The target is a bacterial restriction endonuclease.

Target sequence: MKGQLKFSPIEMNNQFSSLLRDRDWNESRVSYWVTRSEKLIRSTIPLSPDAQKKEIEAAGEEPIFSYNQTDFVKDRVAIEVQFGKYAFVAYDLFVKHLAFYVRDQIDVGIEILPMKSLQAEMSSGPGYYEGELYNVIRNGRGVPAVPLVMIGIAP

Starting minibinder: MVEVKRDDENSVFIFIEFAKPSRKDAKEEILEIAELLIKILMKKDDDVKKKIEKIVSLIKKRLKKTSSKSKNKEKIHIFINFQRFR

The predicted pose of the binder on its target:
Amino acid sequence: MKGQLKFSPIEMNNQFSSLLRDRDWNESRVSYWVTRSEKLIRSTIPLSPDAQKKEIEAAGEEPIFSYNQTDFVKDRVAIEVQFGKYAFVAYDLFVKHLAFYVRDQIDVGIEILPMKSLQAEMSSGPGYYEGELYNVIRNGRGVPAVPLVMIGIAP
Amino acid sequence: MVEVKRDDENSVFIFIEFAKPSRKDAKEEILEIAELLIKILMKKDDDVKKKIEKIVSLIKKRLKKTSSKSKNKEKIHIFINFQRFR
Repeated sequence: MKGQLKFSPIEMNNQFSSLLRDRDWNESRVSYWVTRSEKLIRSTIPLSPDAQKKEIEAAGEEPIFSYNQTDFVKDRVAIEVQFGKYAFVAYDLFVKHLAFYVRDQIDVGIEILPMKSLQAEMSSGPGYYEGELYNVIRNGRGVPAVPLVMIGIAP
Repeated sequence: MVEVKRDDENSVFIFIEFAKPSRKDAKEEILEIAELLIKILMKKDDDVKKKIEKIVSLIKKRLKKTSSKSKNKEKIHIFINFQRFR
């Protein structure tokens, strides 16, 4: 009997995760400290976490710890595989890749997305390649700031 | 079929259509292509034109490997933004 939905986002994520781990793609995390002060944010972004914290404290402000984490980094490249619900593609592209890029951990970000034809056969309702490509182009040149490869996969 | 369109000096759209035999095999192929693309993209001494030439050559080789057993159900679309490559 044919199934009603042919593609499970959990199974697809698990398959990609297994293949990526077998190819030595590893989890990576970048930590940083934030503050209320716009001036301190601007001046501390290029600094190491220890230096960020020290400069914020020296200014009399309270540093707030934060971090970004991605599951697949190798050879200065981050891969995001996004088959989840509420397609957080913009977060991957404009926040996560950028966090690693600014900290000199990656040179290129990769986003793997279902094309609309595949997305239509998945239960999660992920963001789809054609729509997110439109968004990237609409945002214009220089956004996202990180060199980007988008890969759309069909059923 | 291979289409390469230069959107501007810092971005390229690459459209690749080819058939694949299975979903697991398709995922492996996507990751193999991604890793090979990375090697080309990260080459410091190559300008964008040379990188595009190498990418087209890579994709043509992949198409030759799959053409004899093609099934028309899997396609790969790739967009590359060359912006700020070091």

Nothing here is measured in a lab: every structure is computed, and every outcome is a model's judgment of the interface.

## Mutant 1: R23->K + I30->G

This mutant ranks worse than the parent sequence, which for now is the starting design. Both swaps lie in the binder's first helix, where R23 has no steady contact and I30 rests against target I153. Glycine removes that hydrophobic side chain and tends to loosen helices. That may explain the loss, but the swaps come together and the mutant cannot be placed reliably.

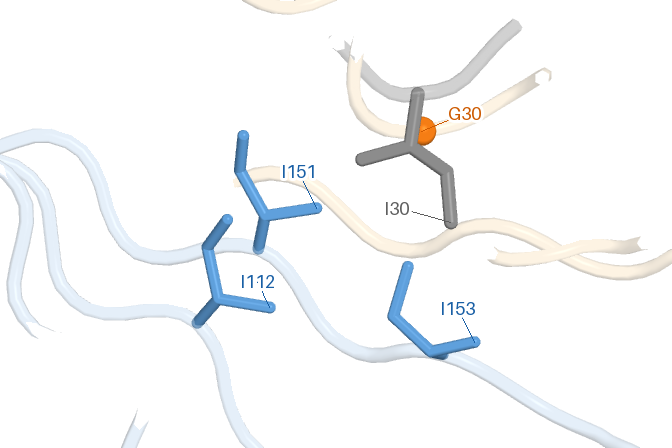
I30->G beside target I112, I151 and I153, with the old side chain in gray, the new one in orange and target residues in blue. Only one of the repeated predictions is pictured each time, with dashes for its possible hydrogen bonds; the text goes by what most predictions agree on, which may be fewer bonds.

## Mutant 2: R23->V + I78->K

The modelled interaction gets much weaker. Binder R23 has no lasting contact to lose, whereas I78, in the binder's third strand, lies against target I151. A charged lysine is probably a poor partner for that greasy surface, although the pose is too uncertain to show it and the valine may contribute.

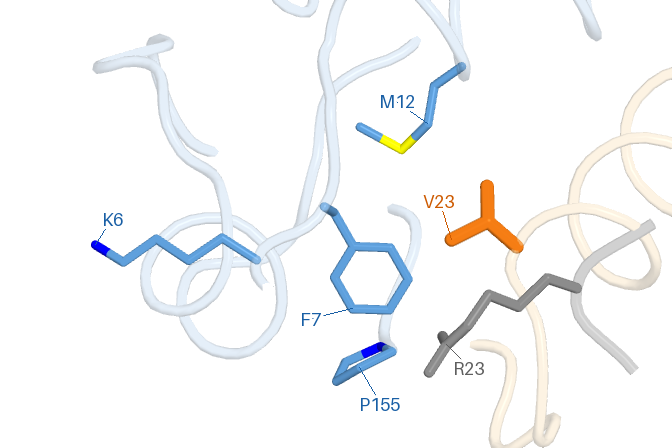
R23->V with target K6, F7, M12 and P155.

## Mutant 3: D8->W

The ranking hardly moves. Neither aspartate nor tryptophan at this position in the binder's first strand keeps hold of the target. Binder Q83 gains a contact with target R141, to no evident benefit.

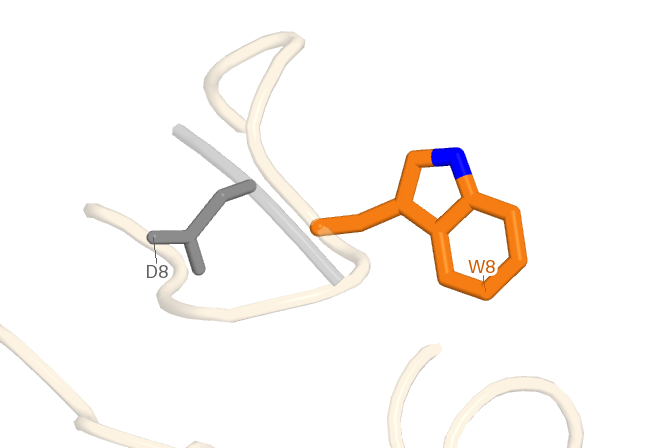
D8->W, with the old binder overlaid on the new pose and no target residue near enough to draw.

## Mutant 4: H77->Y

Predicted affinity increases sharply, and this mutant becomes the parent sequence. In the binder's third strand, H77 sits against target M115 and Y129, while its backbone hydrogen-bonds to target G152. Tyrosine keeps the same partners, so the contacts alone do not explain the gain. Its larger ring plausibly covers the methionine and the neighbouring aromatic ring more fully.

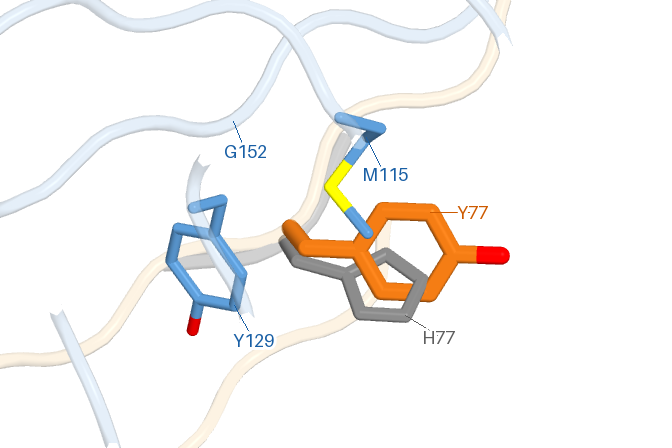
H77->Y with target M115, Y129 and G152.

## Mutant 5: I38->F + R86->I

This pair scores far below the parent sequence. Binder I38, in the first helix, nestles among target W25, V77 and I110. Phenylalanine keeps W25 and V77 but trades I110 for the polar D75, and binder M42 loses target V108. A new backbone hydrogen bond from binder F79 to target Y129 does not compensate.

Binder position 86 has no steady contact in either this parent or the mutant. An oversized ring at 38 is therefore the likelier cause, though it is not tested alone.

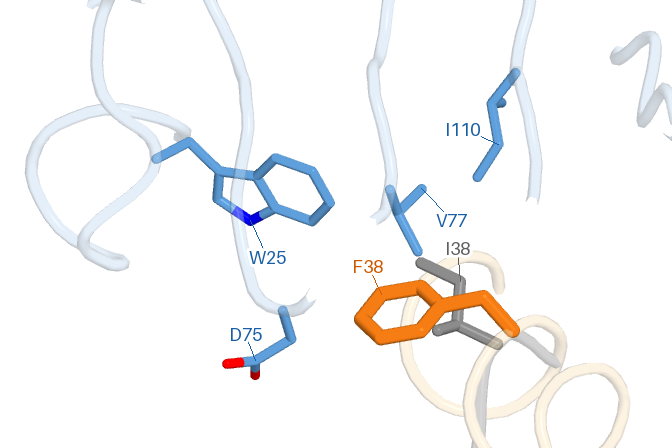
I38->F among target W25, D75, V77 and I110.

## Mutant 6: E35->R + I76->W

The binder is predicted to bind far worse. In the parent sequence, E35 on the first helix forms salt bridges with target R23 and K74 and a hydrogen bond with target W25. Arginine would bring positive charge to an already positive site. Meanwhile, tryptophan adds bulk where I76, in the third strand, meets target I153. Either could be damaging, and no trustworthy pose emerges to tell them apart.

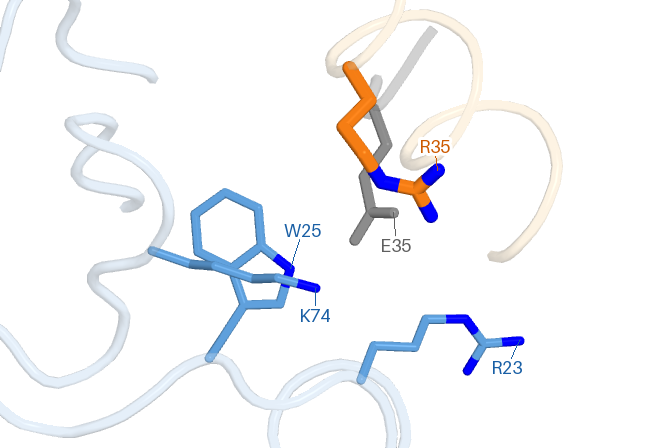
E35->R near target R23, W25 and K74.

## Mutant 7: K24->Y + K27->F

The modelled interaction gets stronger, and both swaps join Y77 in the parent sequence. On the binder's first helix, K24 has no steady partner, but tyrosine reaches target Q15 and L19. F27 keeps the lysine's contacts with target M12, Q15 and F16 while giving up its hydrogen bond to Q15. Binder E32 also settles against target R23.

Aromatic rings probably suit this largely hydrophobic face of the target helix better than charged side chains do. This mutant alone cannot divide the credit.

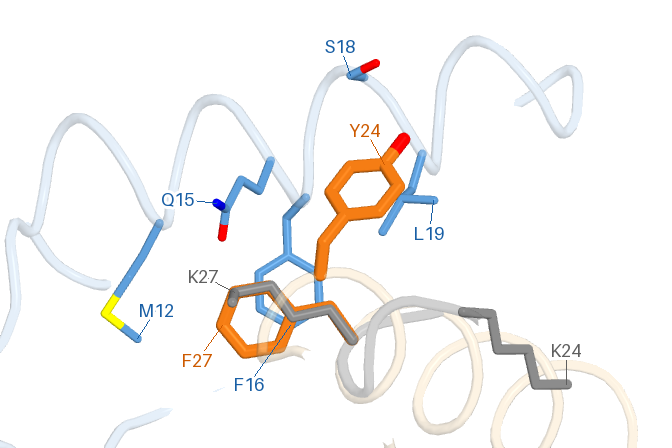
K24->Y + K27->F along target M12, Q15, F16, S18 and L19.

## Mutant 8: K75->E

Predicted affinity is essentially unchanged. Position 75, in the binder's third strand, hydrogen-bonds to target A154 from backbone to backbone. That bond survives the charge reversal, which likely explains the tolerance.

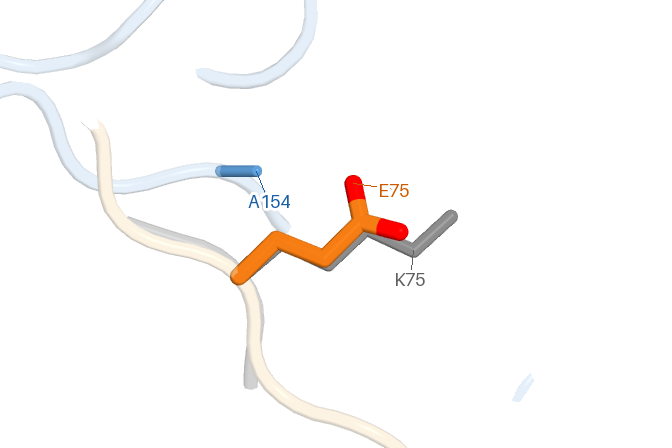
K75->E next to target A154.

## Mutant 9: F79->L

This swap scores level with the parent sequence. F79, in the binder's third strand, touches target Y129, L133, V136 and M150. The smaller leucine loses L133 and V136 but keeps the others, retains the backbone pairing with M150 and adds a backbone hydrogen bond to Y129. The full reach of the ring appears dispensable.

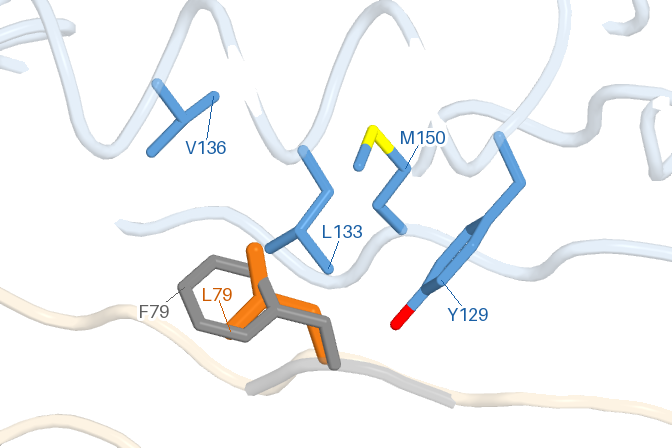
F79->L with target Y129, L133, V136 and M150.

## Mutant 10: E28->S + S57->K

The mutant ranks about the same. On the binder's first helix, serine keeps E28's contact with target L19 and adds hydrogen bonding to target R23. Position 57, in the second helix, makes no lasting contact either way. Added hydrogen bonds need not improve a design, perhaps because water competes for the same groups.

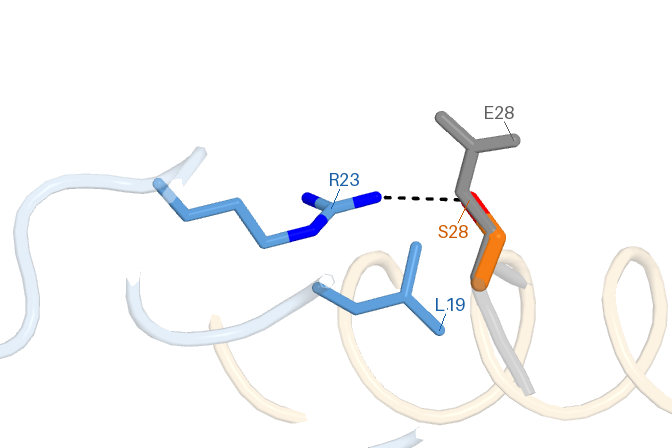
E28->S beside target L19 and R23.

## Mutant 11: E32->D + K73->R

The modelled interaction holds steady. The shorter aspartate on the binder's first helix keeps the salt bridge with target R23 but loses the close packing against it. Binder position 73 only grazes target P155, before and after. Elsewhere, the backbone of binder E28 gains a hydrogen bond to target R23, and binder E35 loses its salt bridge to target K74. The charged network seems able to absorb small rearrangements.

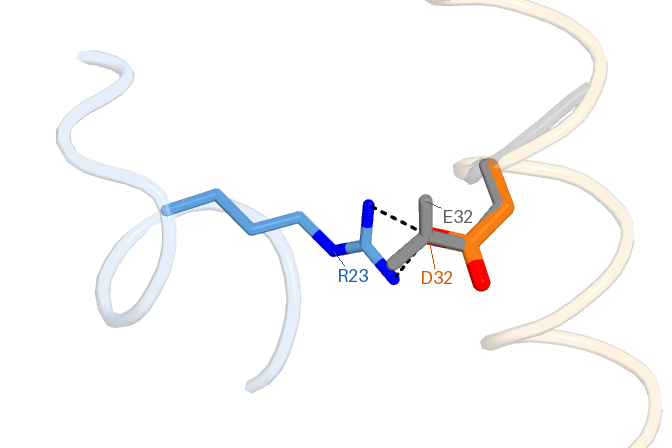
E32->D with target R23.

## Mutant 12: I30->M + L31->Y

Predicted affinity decreases. On the binder's first helix, methionine extends I30's reach from target I153 to F16 and I151 as well. Next door, L31 touches target F16, L19, L20 and R23, but tyrosine keeps only L20 and R23. Binder Y24 also loses target L19, E32 loses its packing against target R23, and E35 loses its salt bridge to that arginine.

The pattern suggests that extra bulk disturbs how the helix sits, though neither swap is isolated.

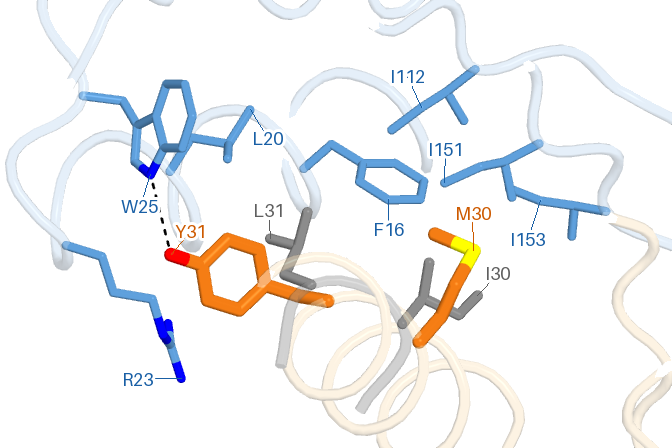
I30->M + L31->Y among target F16, L20, R23, W25, I112, I151 and I153.

## Mutant 13: Y24->K + K75->E

This combination ranks alongside the parent sequence. Restoring lysine at binder position 24 leaves only glancing contact with target Q15 and L19, while E75 keeps the backbone bond to target A154. Since K75->E is neutral alone, Y24 appears dispensable, pointing to F27 as the main source of the gain in mutant 7.

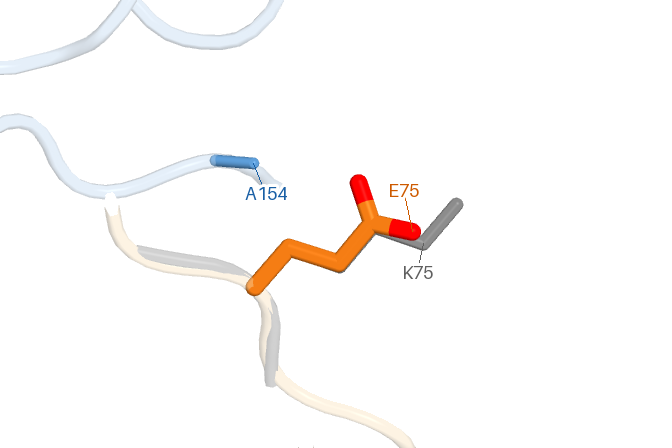
K75->E beside target A154.

## Mutant 14: Q83->K + F85->L

The binder is predicted to bind about as well as before. In its terminal loop, Q83 touches target G142 and hydrogen-bonds to its backbone, whereas lysine moves to target P147. F85 lies against target V108 and P147, but leucine finds no steady partner. These loop contacts seem to matter little, unless the new lysine contact offsets their loss.

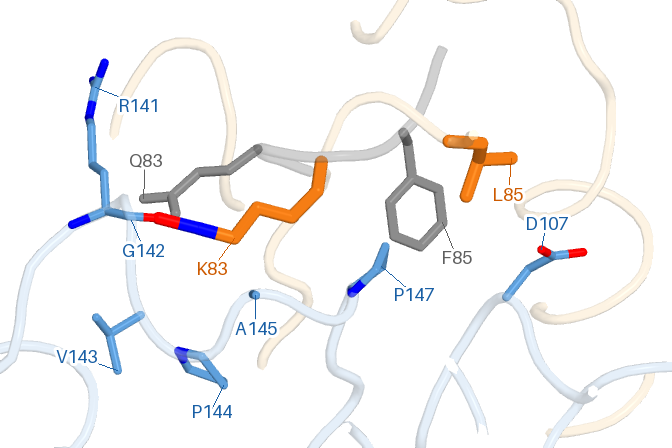
Q83->K + F85->L near target D107, R141, G142 and P147.

## Mutant 15: K73->R

No real change in ranking follows. Both side chains carry a positive charge, and from the binder's third strand both merely brush target P155.

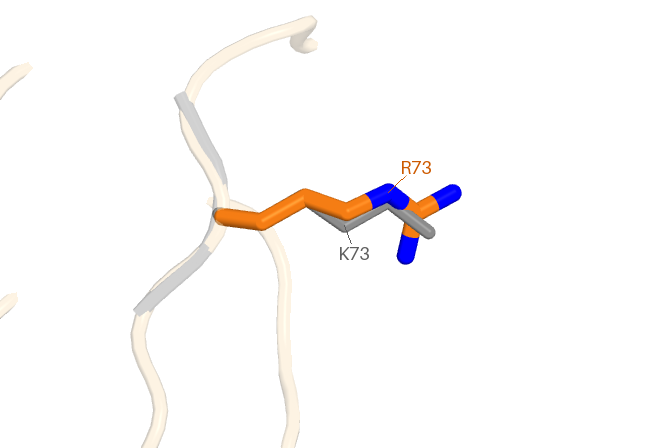
K73->R, with no target residue close enough to draw.

## Mutant 16: F13->L

The mutant scores on a par with the parent sequence. F13, in the binder's second strand, leans on target L133, while leucine only skims Y129 and L133. As with F79->L, loosening the contact with target L133 has no apparent cost.

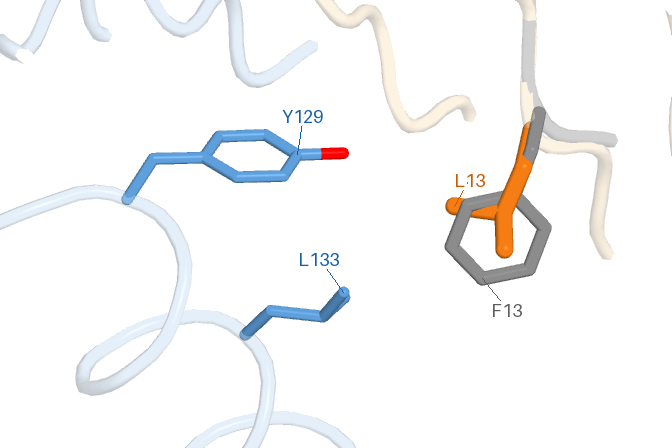
F13->L near target Y129 and L133.

## Mutant 17: Y24->W + K75->R

Predicted affinity stays where it is. Tryptophan at binder position 24 keeps target Q15 but loses L19. R75 retains the backbone bond to target A154 and now also rests against it, and binder I76 picks up target I151. Both swapped positions again look permissive, and the parent sequence is kept.

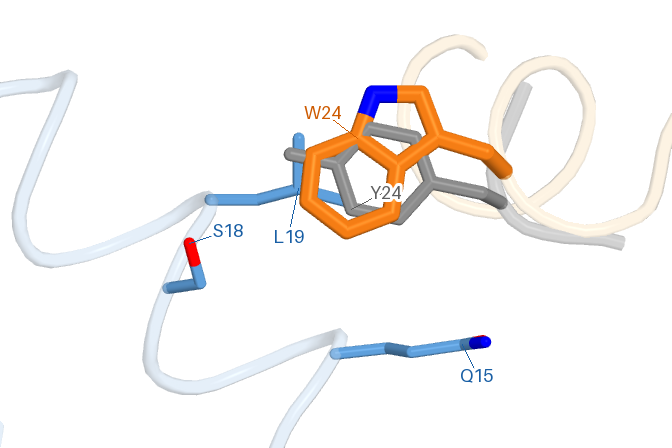
Y24->W beside target Q15, S18 and L19.

## The resulting design

The best design carries K24->Y + K27->F + H77->Y. It ranks far better than the start, and its interface is predicted with confidence.

Final sequence: MVEVKRDDENSVFIFIEFAKPSRYDAFEEILEIAELLIKILMKKDDDVKKKIEKIVSLIKKRLKKTSSKSKNKEKIYIFINFQRFR

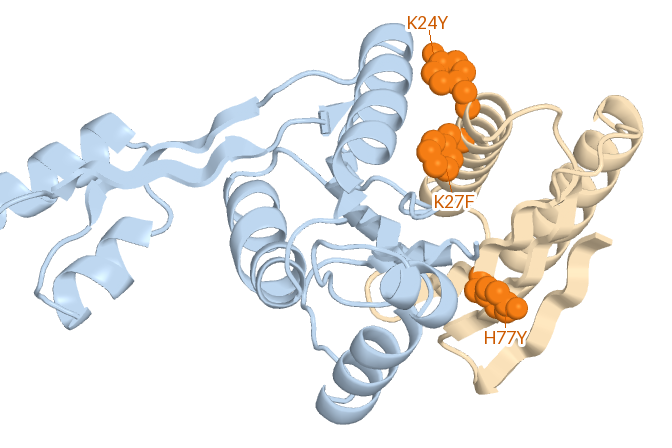
The whole final complex, with the target in pale blue, the binder in pale orange and the changed side chains as orange spheres.

## What this target wants

The predictions favor a binder that pairs a strand with the target's backbone and lays a helix over the adjoining hydrophobic surface. Binder positions 75, 77, 79 and 81 hydrogen-bond to target A154, G152, M150 and L148, while isoleucines at 76, 78 and 80 meet target I153, I151 and V149. The clearest preference is tyrosine over histidine at 77, against target M115 and Y129. Position 79 accepts phenylalanine or leucine.

On the helix, the predictions favor phenylalanine at 27, facing target M12, Q15 and F16, and medium-sized aliphatic side chains at 30, 31 and 38. Acidic residues at 32 and 35 complement the positive site formed by target R23 and K74. Binder positions 8, 13, 24, 28, 57, 73, 75, 83 and 85 tolerate the swaps tried without improving.

The changes to avoid are glycine or methionine at 30, bulky rings at 31, 38 or 76, and positive charge at 35 or 78. Each appears only in a double mutant, so these cautions are inferences.